Student: The target is a DUF192 domain-containing protein from Bacillus, possibly just one domain of it: MFSKDLPTGCGLHLKPCQSIHTYFMNYAIDVVFVNKRLEVVGIIESMSPRKTSKVFRSAASVFEFPAGTVSRTNTNIGDVLVIKES

The starting antibody Fv, numbered sequentially along each chain, is: VH: QVQLVQSGAEVKKPGASVKVSCKASGYIVTDYFTSWVRQAPGQGIEWMGWIIGNQNSANYAQKVQGRVTMTTDRSTSTAYMDLRSLRSDDTAVYYCARHELDDDPEISEIDGLGVWGQGTTVTVSS VL: DVVMTQSPLSLPVTLGQPASISCRSSQSLLFSDGNTYLNWFQQRPGQSPRRLIYKVSNRASGVPDRFSGSGSGTDFTLKISRVEAEDVGFYYCMQDLQLPLTFGGGTKVEIK

Backbone model:
Amino acid sequence: MFSKDLPTGCGLHLKPCQSIHTYFMNYAIDVVFVNKRLEVVGIIESMSPRKTSKVFRSAASVFEFPAGTVSRTNTNIGDVLVIKES
Amino acid sequence: QVQLVQSGAEVKKPGASVKVSCKASGYIVTDYFTSWVRQAPGQGIEWMGWIIGNQNSANYAQKVQGRVTMTTDRSTSTAYMDLRSLRSDDTAVYYCARHELDDDPEISEIDGLGVWGQGTTVTVSS
Amino acid sequence: DVVMTQSPLSLPVTLGQPASISCRSSQSLLFSDGNTYLNWFQQRPGQSPRRLIYKVSNRASGVPDRFSGSGSGTDFTLKISRVEAEDVGFYYCMQDLQLPLTFGGGTKVEIK
């Protein structure tokens, strides 16, 4: 299990959430689904506008980041996210 | 065998509310986007809003914003449209319609209205 | 809101002859993904609408090949190559580029 620190203010956290859509978007985003322990259970990189994801049944919430964030931070399924304020 | 079956016709007085049901067969309603539209007698088609079942959220047309609530119930695979403070110009046939999704295992494109209910006539008169 | 304008409002046709319906949008329906979000629906008398065409020219499943769509930008056409009796009814264009979804005013097709 690996912990991953992600910058605050760079993404949107939606809770509760098991699926997401990009109908209103004009640009792609990175999407990270986590369980209640903030363990990554699903990743969609560069999700295009006008799309909807499958339901991630084990997800409790989702983080939305600018496209490229997952790759730049090397975020993987099984990582545990740590939210830091400051 | 994909089909939407709506509740029966309603006659209401001004100021009342109406709740129309839309039961999905052959699929689970919360896995799709469901739009509600209406068609007044001798008129065209007006979009009222949609409910995003797997995200339990809705977007409403401005004309009905504040008077309409759209919901889904996964256990019965049924979508609902509740229109309040009825006026005579709400007299119409109300339709539910499912947005199509392509067959992608992870991400599906949201498409237009491919499956329609049979319609529910709502008459508002004093 | 995107305004959708159809013509003609009424289209009397002869069985076996072609028919053509126009739709104009108040803005381009082209999206940055390269798709144009224009649909056509048929509503037979006493029935709910049925999707015929999506993304300008793609026929929906089960729609006969006598129906075809064309156009780009703001100008679109639905054609019926050989009108059959079952084609009587109203036809609507619709845009799903943005919310609210908006429909054209409709074209009544009837046999003369």
């Amino acid at each position: 299990m690996f912990s991953k620190d992600l910058p605050t203010g760079c993404g949107l956290h939606l809770k509760p959430c098991q699926s997401i859509h990009t109908y209103f978007m004009n640009y792609a985003i990175d999407v990270v689904f986590v369980n209640k322990r903030l363990e990554v259970v699903g990743i969609i990189e560069s999700m295009s506008p006008r799309k909807t994801s499958k339901v991630f049944r084990s997800a409790a919430s989702v983080f939305e980041f600018p496209a490229g964030t997952v790759s730049r931070t090397n975020t993987n399924i099984g990582d545990v996210l740590v939210i830091k304020e400051s | 065998q994909v089909q939407l079956v709506q509740s029966g016709a309603e006659v209401k007085k001004p100021g009342a509310s109406v709740k129309v049901s839309c039961k999905a067969s052959g699929y689970i309603v919360t896995d799709y986007f469901t739009s509600w539209v209406r068609q007044a007698p001798g008129q065209g088609i007006e979009w009222m809003g949609w409910i995003i079942g797997n995200q339990n959220s809705a977007n409403y047309a401005q004309k009905v914003q504040g008077r309409v609530t759209m919901t889904t119930d996964r256990s019965t695979s049924t979508a609902y449209m509740d229109l309040r403070s009825l006026r005579s110009d709400d007299t119409a046939v109300y339709y539910c319609a499912r947005h199509e999704l392509d067959d992608d295992p992870e991400i599906s494109e949201i498409d237009g209205l491919g499956v329609w209910g049979q319609g529910t006539t709502v008459t508002v008169s004093s | 809101d995107v305004v959708m304008t159809q013509s003609p409002l009424s289209l009397p046709v002869t069985l076996g002859q072609p028919a053509s319906i126009s739709c104009r949008s108040s803005q381009s329906l082209l999206f940055s993904d390269g798709n144009t979000y224009l649909n056509w629906f048929q509503q037979r008398p006493g029935q709910s609408p049925r999707r015929l065409i999506y993304k300008v020219s793609n026929r929906a499943s089960g729609v006969p090949d006598r129906f075809s769509g064309s156009g780009s930008g703001t100008d679109f056409t639905l054609k019926i190559s050989r009108v059959e009796a079952e084609d009587v009814g109203f036809y609507y264009c619709m845009q799903d580029l943005q919310l609210p979804l908006t429909f054209g005013g409709g074209t009544k097709v009837e046999i003369k």

Tutor: All structures and binding effects here are computed estimates that experiments would have to confirm.

Student: VL Leu99 in CDR-L3 packs against target Tyr23 and Phe24. Is p.Leu99Gly worth pursuing for binding?

Tutor: Yes, it is predicted to bind better and becomes the parent sequence. Glycine only grazes Phe24, but VH Trp50 now packs there, perhaps using the freed space. That apparently outweighs losing VH Ile52's packing on target His21 and VL Asp96's backbone hydrogen bond to Tyr23.

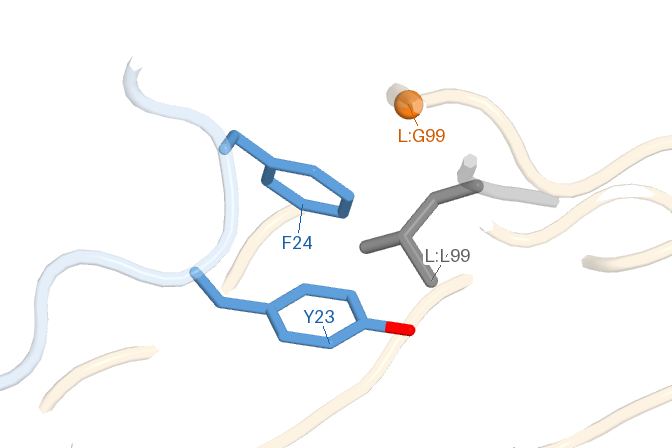
VL p.Leu99Gly near Tyr23 and Phe24, with the old side chain gray, the new one orange and target residues blue. Only one of the repeated predictions is pictured each time, with dashes for its possible hydrogen bonds; the text goes by what most predictions agree on, which may be fewer bonds.

Student: VH Ser108 in CDR-H3 shares a backbone hydrogen bond with target Thr52. Which way does p.Ser108Tyr shift affinity?

Tutor: Downward; affinity likely drops, so the parent stays. No reliable binding pose emerges, leaving the cause unclear.

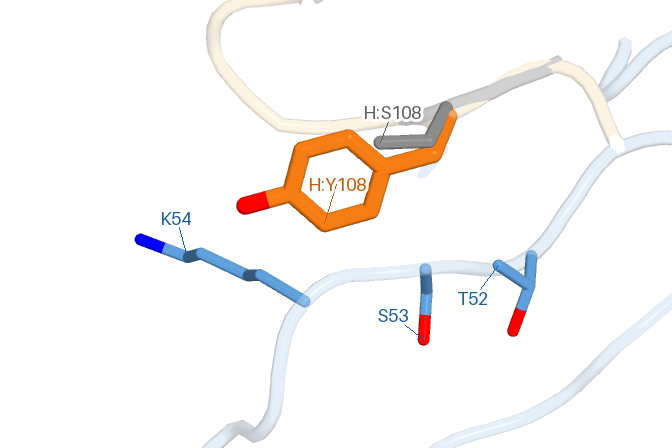
VH p.Ser108Tyr with target Thr52, Ser53 and Lys54.

Student: VH Ile52 in CDR-H2 brushes target His21 and Thr52. VH Ile110 packs on target Tyr23, Arg50, Lys51 and Thr52, and pairs backbones with Arg50. What happens with p.Ile52Thr plus p.Ile110Gln?

Tutor: Binding likely falls sharply, and the model cannot place the antibody confidently. Making the well-packed position 110 polar may be costly, but the edits cannot be separated.

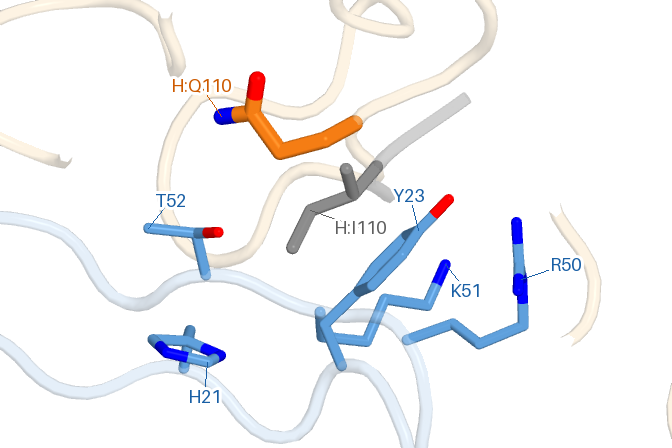
VH p.Ile110Gln with target His21, Tyr23, Arg50, Lys51 and Thr52.

Student: VH Glu109 rests against target Lys51, and VL Leu97 makes a backbone hydrogen bond to target Arg50. Do VH p.Glu109Ser and VL p.Leu97Ser strengthen or weaken the complex?

Tutor: They are predicted to strengthen it, and both enter the parent sequence. Ser109 hydrogen-bonds to Lys51, while Ser97 hardly reaches Arg50 and VL Tyr37 loses its hydrogen bond there. VH Phe33 and His99 gain contacts with target Tyr23, and VH Trp50 with His21. The smaller side chains may let the loops settle better, though neither earns the credit alone.

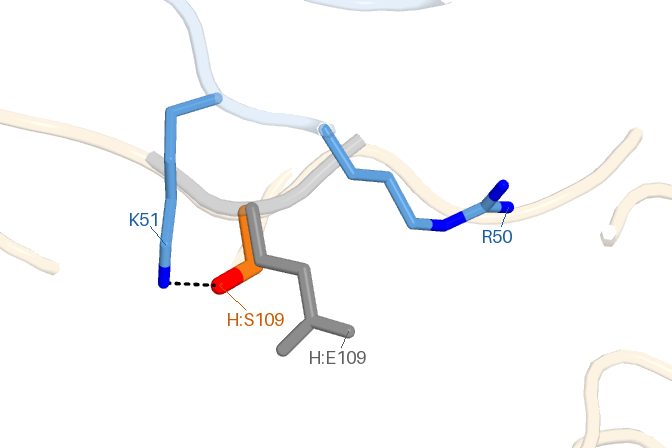
VH p.Glu109Ser with target Arg50 and Lys51.

Student: VH Asp111 skims target Tyr23 and Arg50. VL Asp96 hydrogen-bonds to both and forms a salt bridge with Arg50. Is VH p.Asp111Glu with VL p.Asp96Glu worse than the parent?

Tutor: Yes, predicted binding is worse. Glu96 keeps those bonds, but Glu111 has no stable target contact, and VH Phe33 leaves target Thr52. The charges are unchanged, so the extra length may fit poorly.

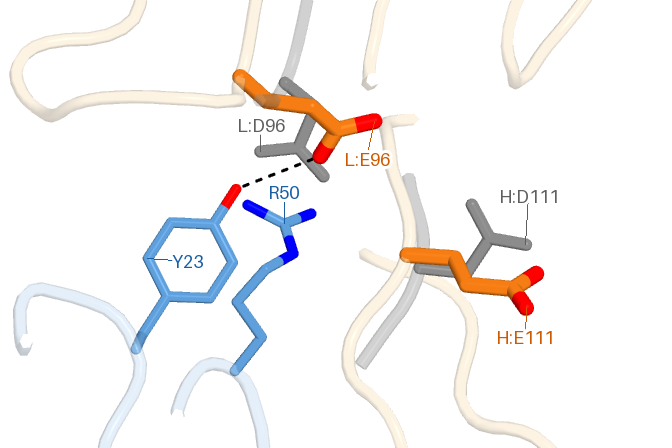
VL p.Asp96Glu and VH p.Asp111Glu with target Tyr23 and Arg50.

Student: VH Ile110 still packs on target Tyr23, Arg50, Lys51 and Thr52. Will p.Ile110Ala let the binder engage more strongly?

Tutor: No, far less strongly in the prediction. Alanine keeps the backbone bonds to Arg50 but packs only on Tyr23. VH Trp50 and Ser57 also lose target His21. A methyl group probably cannot fill the space isoleucine occupies.

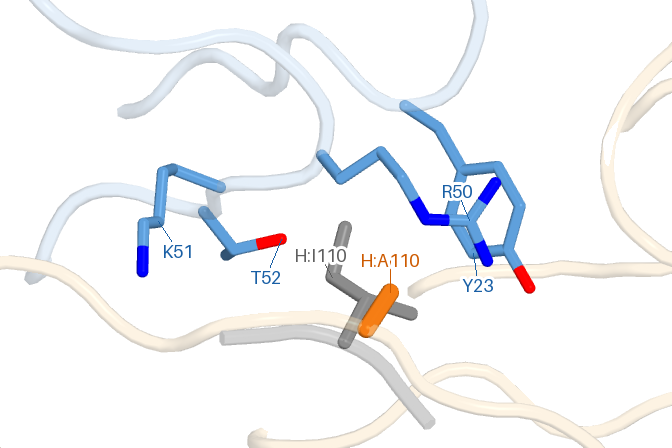
VH p.Ile110Ala with target Tyr23, Arg50, Lys51 and Thr52.

Student: VH Ser57 hydrogen-bonds to target His21, while VL Asp33 in CDR-L1 has no lasting contact. Is VH p.Ser57Phe with VL p.Asp33His worth pursuing?

Tutor: No, it is expected to bind worse. His33 packs on target Pro49, but Phe57 finds no steady partner, and VH Trp50 and Asn59 come off target Phe24. Losing the serine's hydrogen bond may contribute.

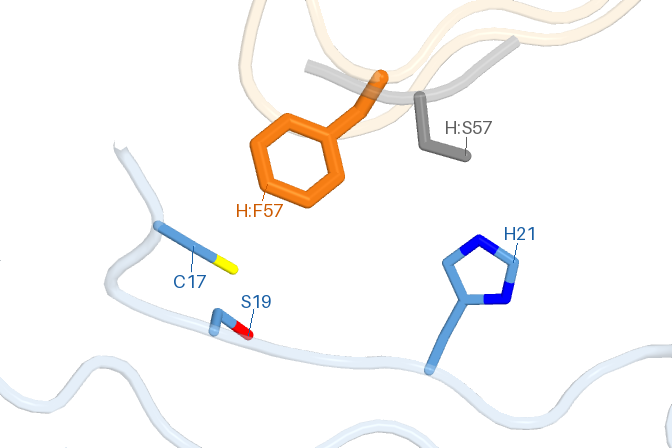
VH p.Ser57Phe with target Cys17, Ser19 and His21.

Student: Which way does affinity move with VH p.Ser108Leu, where serine pairs backbones with target Thr52?

Tutor: Downward; it likely drops steeply. The backbone bond survives, but leucine adds no packing and VH Asn59 loses target Phe24. Those small changes hardly explain so large a drop.

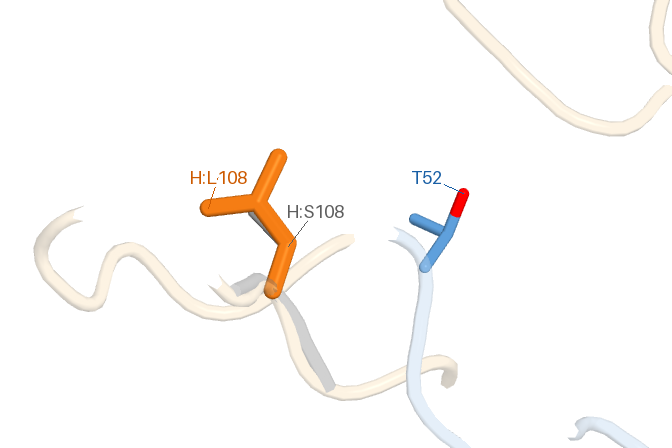
VH p.Ser108Leu with target Thr52.

Student: VH Asp111 lightly touches target Tyr23 and Arg50, and VL Leu101 packs on target Phe24. What happens with VH p.Asp111Asn plus VL p.Leu101Pro?

Tutor: Binding likely goes far down, although the contacts look the same. Removing a negative charge near Arg50 or constraining CDR-L3 with proline could be responsible.

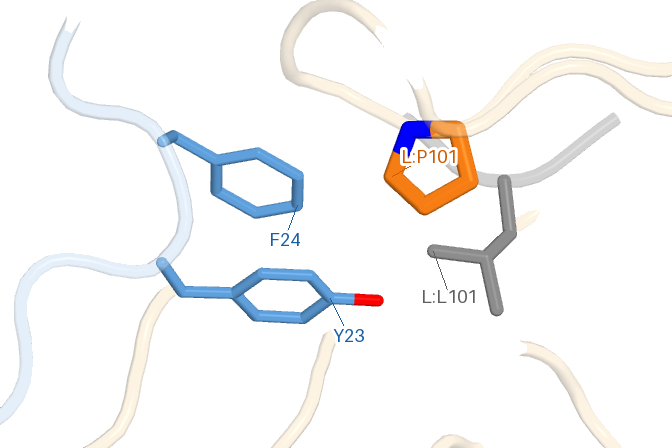
VL p.Leu101Pro with target Tyr23 and Phe24.

Student: VH Phe33 in CDR-H1 packs on target His21, Tyr23 and Thr52, and VH Ser109 hydrogen-bonds to target Lys51. Do p.Phe33Tyr and p.Ser109Gly strengthen or weaken the complex?

Tutor: They are predicted to weaken it greatly, with no dependable pose. An added hydroxyl on the ring or a lost one at 109 could each matter.

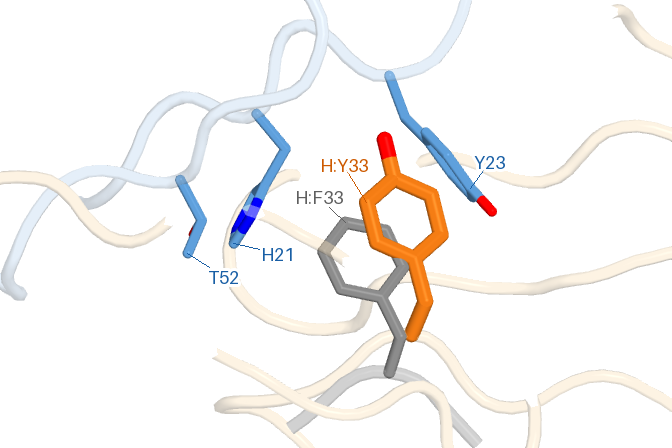
VH p.Phe33Tyr with target His21, Tyr23 and Thr52.

Student: VH Ile52 just reaches target His21, and VH Ile107 packs on target Ile44 and Lys51. Is p.Ile52Leu with p.Ile107Glu worse than the parent?

Tutor: No, it is predicted to bind better, and both edits are kept. Leu52 packs on His21, while Glu107 keeps Lys51 but gives up Ile44, and VH Phe33 loses target Thr52. Leucine's shape may suit the histidine ring, and an acid may suit this lysine-rich stretch, though Glu107 shows no salt bridge. Either edit could drive the gain.

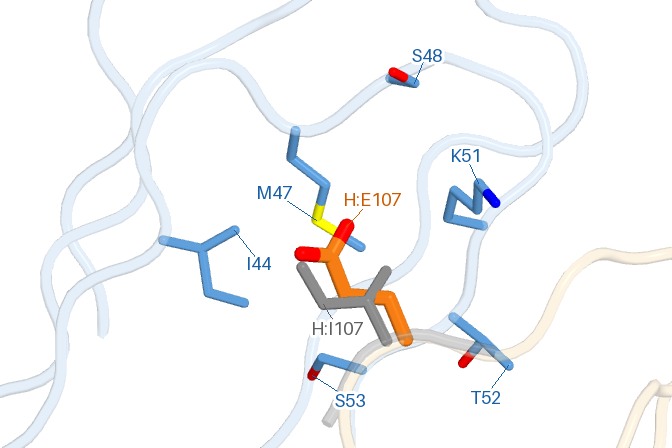
VH p.Ile107Glu with target Ile44, Met47, Ser48, Lys51, Thr52 and Ser53.

Student: Will VH p.Ile110Tyr, replacing the isoleucine that lies against target Tyr23, Arg50, Lys51 and Thr52, give stronger engagement?

Tutor: No, the modelled binding is far weaker. Tyrosine keeps the backbone bonds but stops packing on Arg50 and Lys51. VH Trp50 and Leu52 lose target His21, and VH Trp47 loses Phe24. New bonds to Lys51 from VH Glu107 and Ser108 do not compensate. Since alanine also fares badly, this site seems to need isoleucine's size and shape.

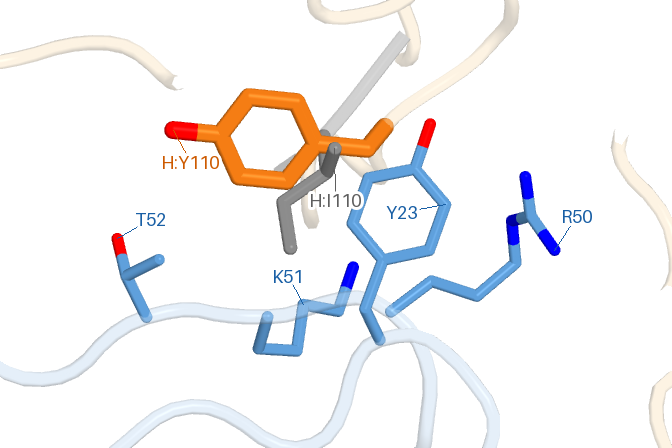
VH p.Ile110Tyr with target Tyr23, Arg50, Lys51 and Thr52.

Student: VH Phe33 now packs on target His21 and Tyr23. Is p.Phe33Tyr alone worth pursuing?

Tutor: No, predicted binding is far worse, again without a trustworthy pose. The hydroxyl alone is enough here, perhaps because it crowds a snug site or is buried without a partner.

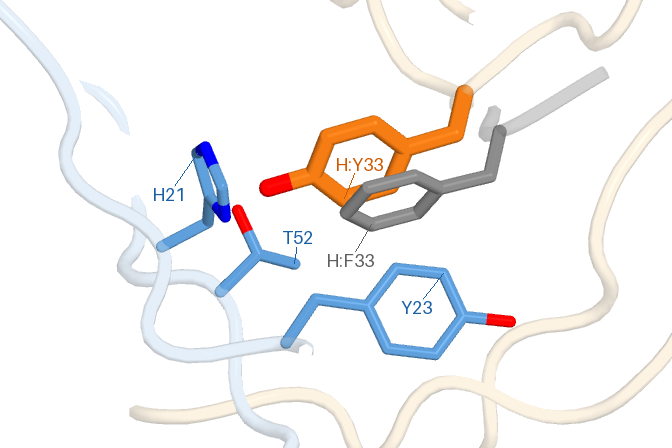
VH p.Phe33Tyr with target His21, Tyr23 and Thr52.

Student: VH Ser108 pairs backbones with target Thr52, and VH Ser109 hydrogen-bonds to target Lys51. Which way do p.Ser108Tyr and p.Ser109Glu shift affinity?

Tutor: Downward; it likely drops. Tyr108 adds packing on Thr52 and target Lys54, and VH Asp104 gains a salt bridge with Lys51. However, Glu109 only brushes Arg50 and Lys51, and VH Glu106 loses its backbone bond to Lys54. The lost hydrogen bonds may outweigh the gains.

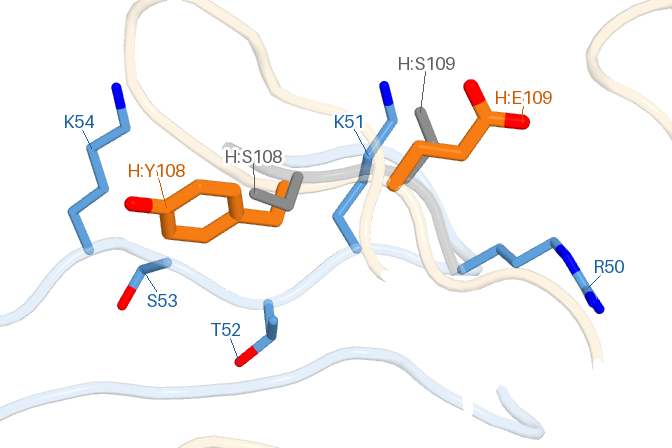
VH p.Ser108Tyr and p.Ser109Glu with target Arg50, Lys51, Thr52, Ser53 and Lys54.

Student: VH Glu106 has a backbone bond, packing and a salt bridge with target Lys54. What happens if p.Glu106Val accompanies p.Ser108Tyr, beside target Thr52?

Tutor: Binding likely stays put, and the parent is retained. Both backbone bonds persist. Val106 packs on target Ile44, Tyr108 on Thr52, Ser53 and Lys54, and VH Phe33 regains Thr52. This packing may offset the lost salt bridge, so tyrosine at 108 seems tolerable in some settings.

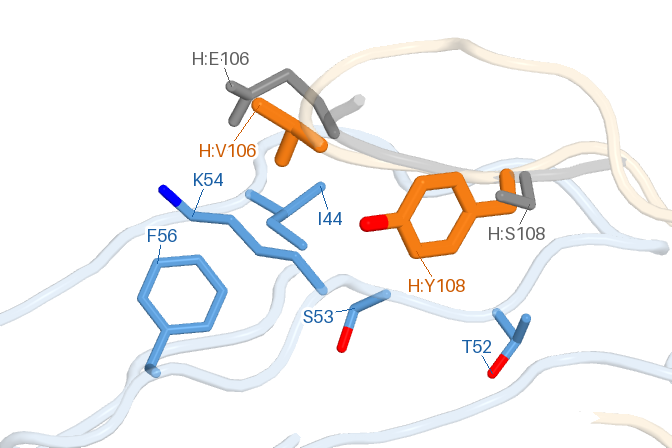
VH p.Ser108Tyr and p.Glu106Val with target Ile44, Thr52, Ser53, Lys54 and Phe56.

Student: VH His99 packs on and hydrogen-bonds to target Tyr23, and VH Ser108 keeps its backbone bond to target Thr52. Do p.His99Tyr and p.Ser108Pro strengthen or weaken the complex?

Tutor: They weaken it greatly in the prediction. Both positions keep their contacts, with Pro108 also packing on Thr52, but VH Trp47 and VL Leu101 lose target Phe24. A larger ring or a stiffer loop may shift the binder.

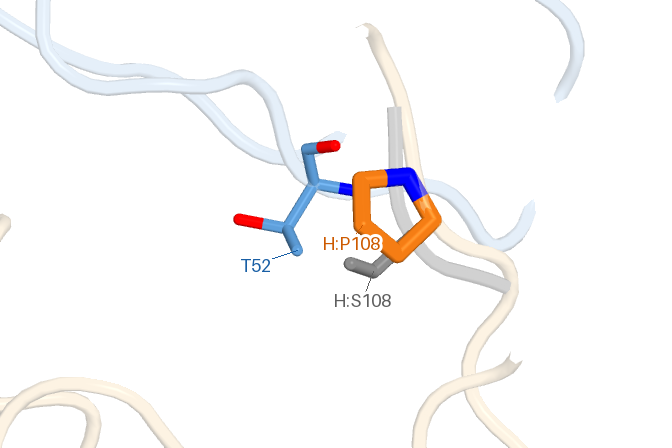
VH p.Ser108Pro with target Thr52.

Student: VH Glu107 packs on target Lys51. Is p.Glu107Asp worse than the parent?

Tutor: Yes, predicted binding is far worse, even though aspartate keeps the packing and adds a salt bridge with Lys51. The contacts do not explain this, but charge alone is evidently not enough.

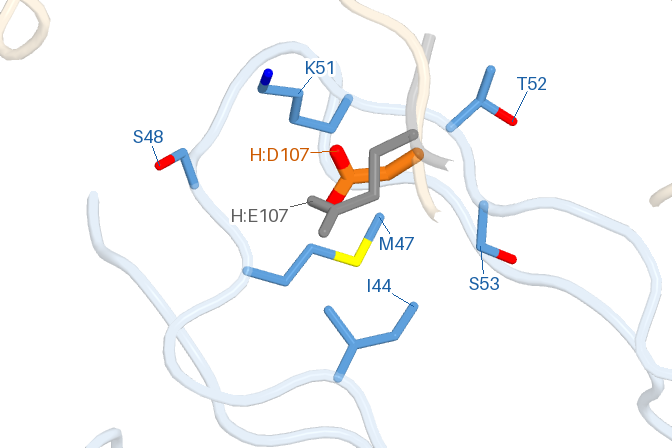
VH p.Glu107Asp with target Ile44, Met47, Ser48, Lys51, Thr52 and Ser53.

Student: Which design is best overall?

Tutor: The one carrying VH p.Ile52Leu, p.Ile107Glu and p.Glu109Ser with VL p.Leu97Ser and p.Leu99Gly. It is predicted to bind far better than the start, with moderate confidence in its interface: VH: QVQLVQSGAEVKKPGASVKVSCKASGYIVTDYFTSWVRQAPGQGIEWMGWILGNQNSANYAQKVQGRVTMTTDRSTSTAYMDLRSLRSDDTAVYYCARHELDDDPEESSIDGLGVWGQGTTVTVSS VL: DVVMTQSPLSLPVTLGQPASISCRSSQSLLFSDGNTYLNWFQQRPGQSPRRLIYKVSNRASGVPDRFSGSGSGTDFTLKISRVEAEDVGFYYCMQDSQGPLTFGGGTKVEIK

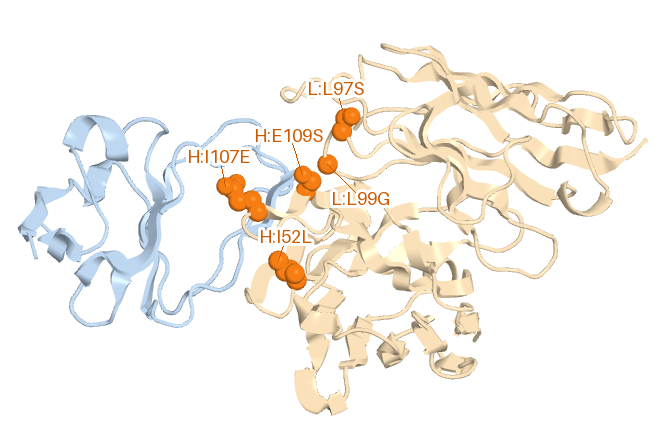
The final complex, with the target pale blue, the binder pale orange and side chains that differ from the start as orange spheres.

Student: What does this target want from a binder?

Tutor: The predictions favor aromatic and hydrophobic packing on target His21, Tyr23 and Phe24, supplied by VH Phe33, Trp47, Trp50 and Leu52 and VL Leu101, with glycine at VL 99 apparently leaving room. VH Gln55, Ser57 and His99 add hydrogen bonds.

Along target Arg50 to Lys54, they favor backbone pairing through VH 106, 108 and 110, with isoleucine at 110, glutamate at 107 and small serines at 108 and 109. VL Asp96 supplies an acid for Arg50.

They disfavor tyrosine at VH 33, alanine or tyrosine at VH 110, leucine at VH 108 and aspartate at VH 107. Combinations that introduce proline or alter VH Asp111 also fare poorly, though the blame there is uncertain.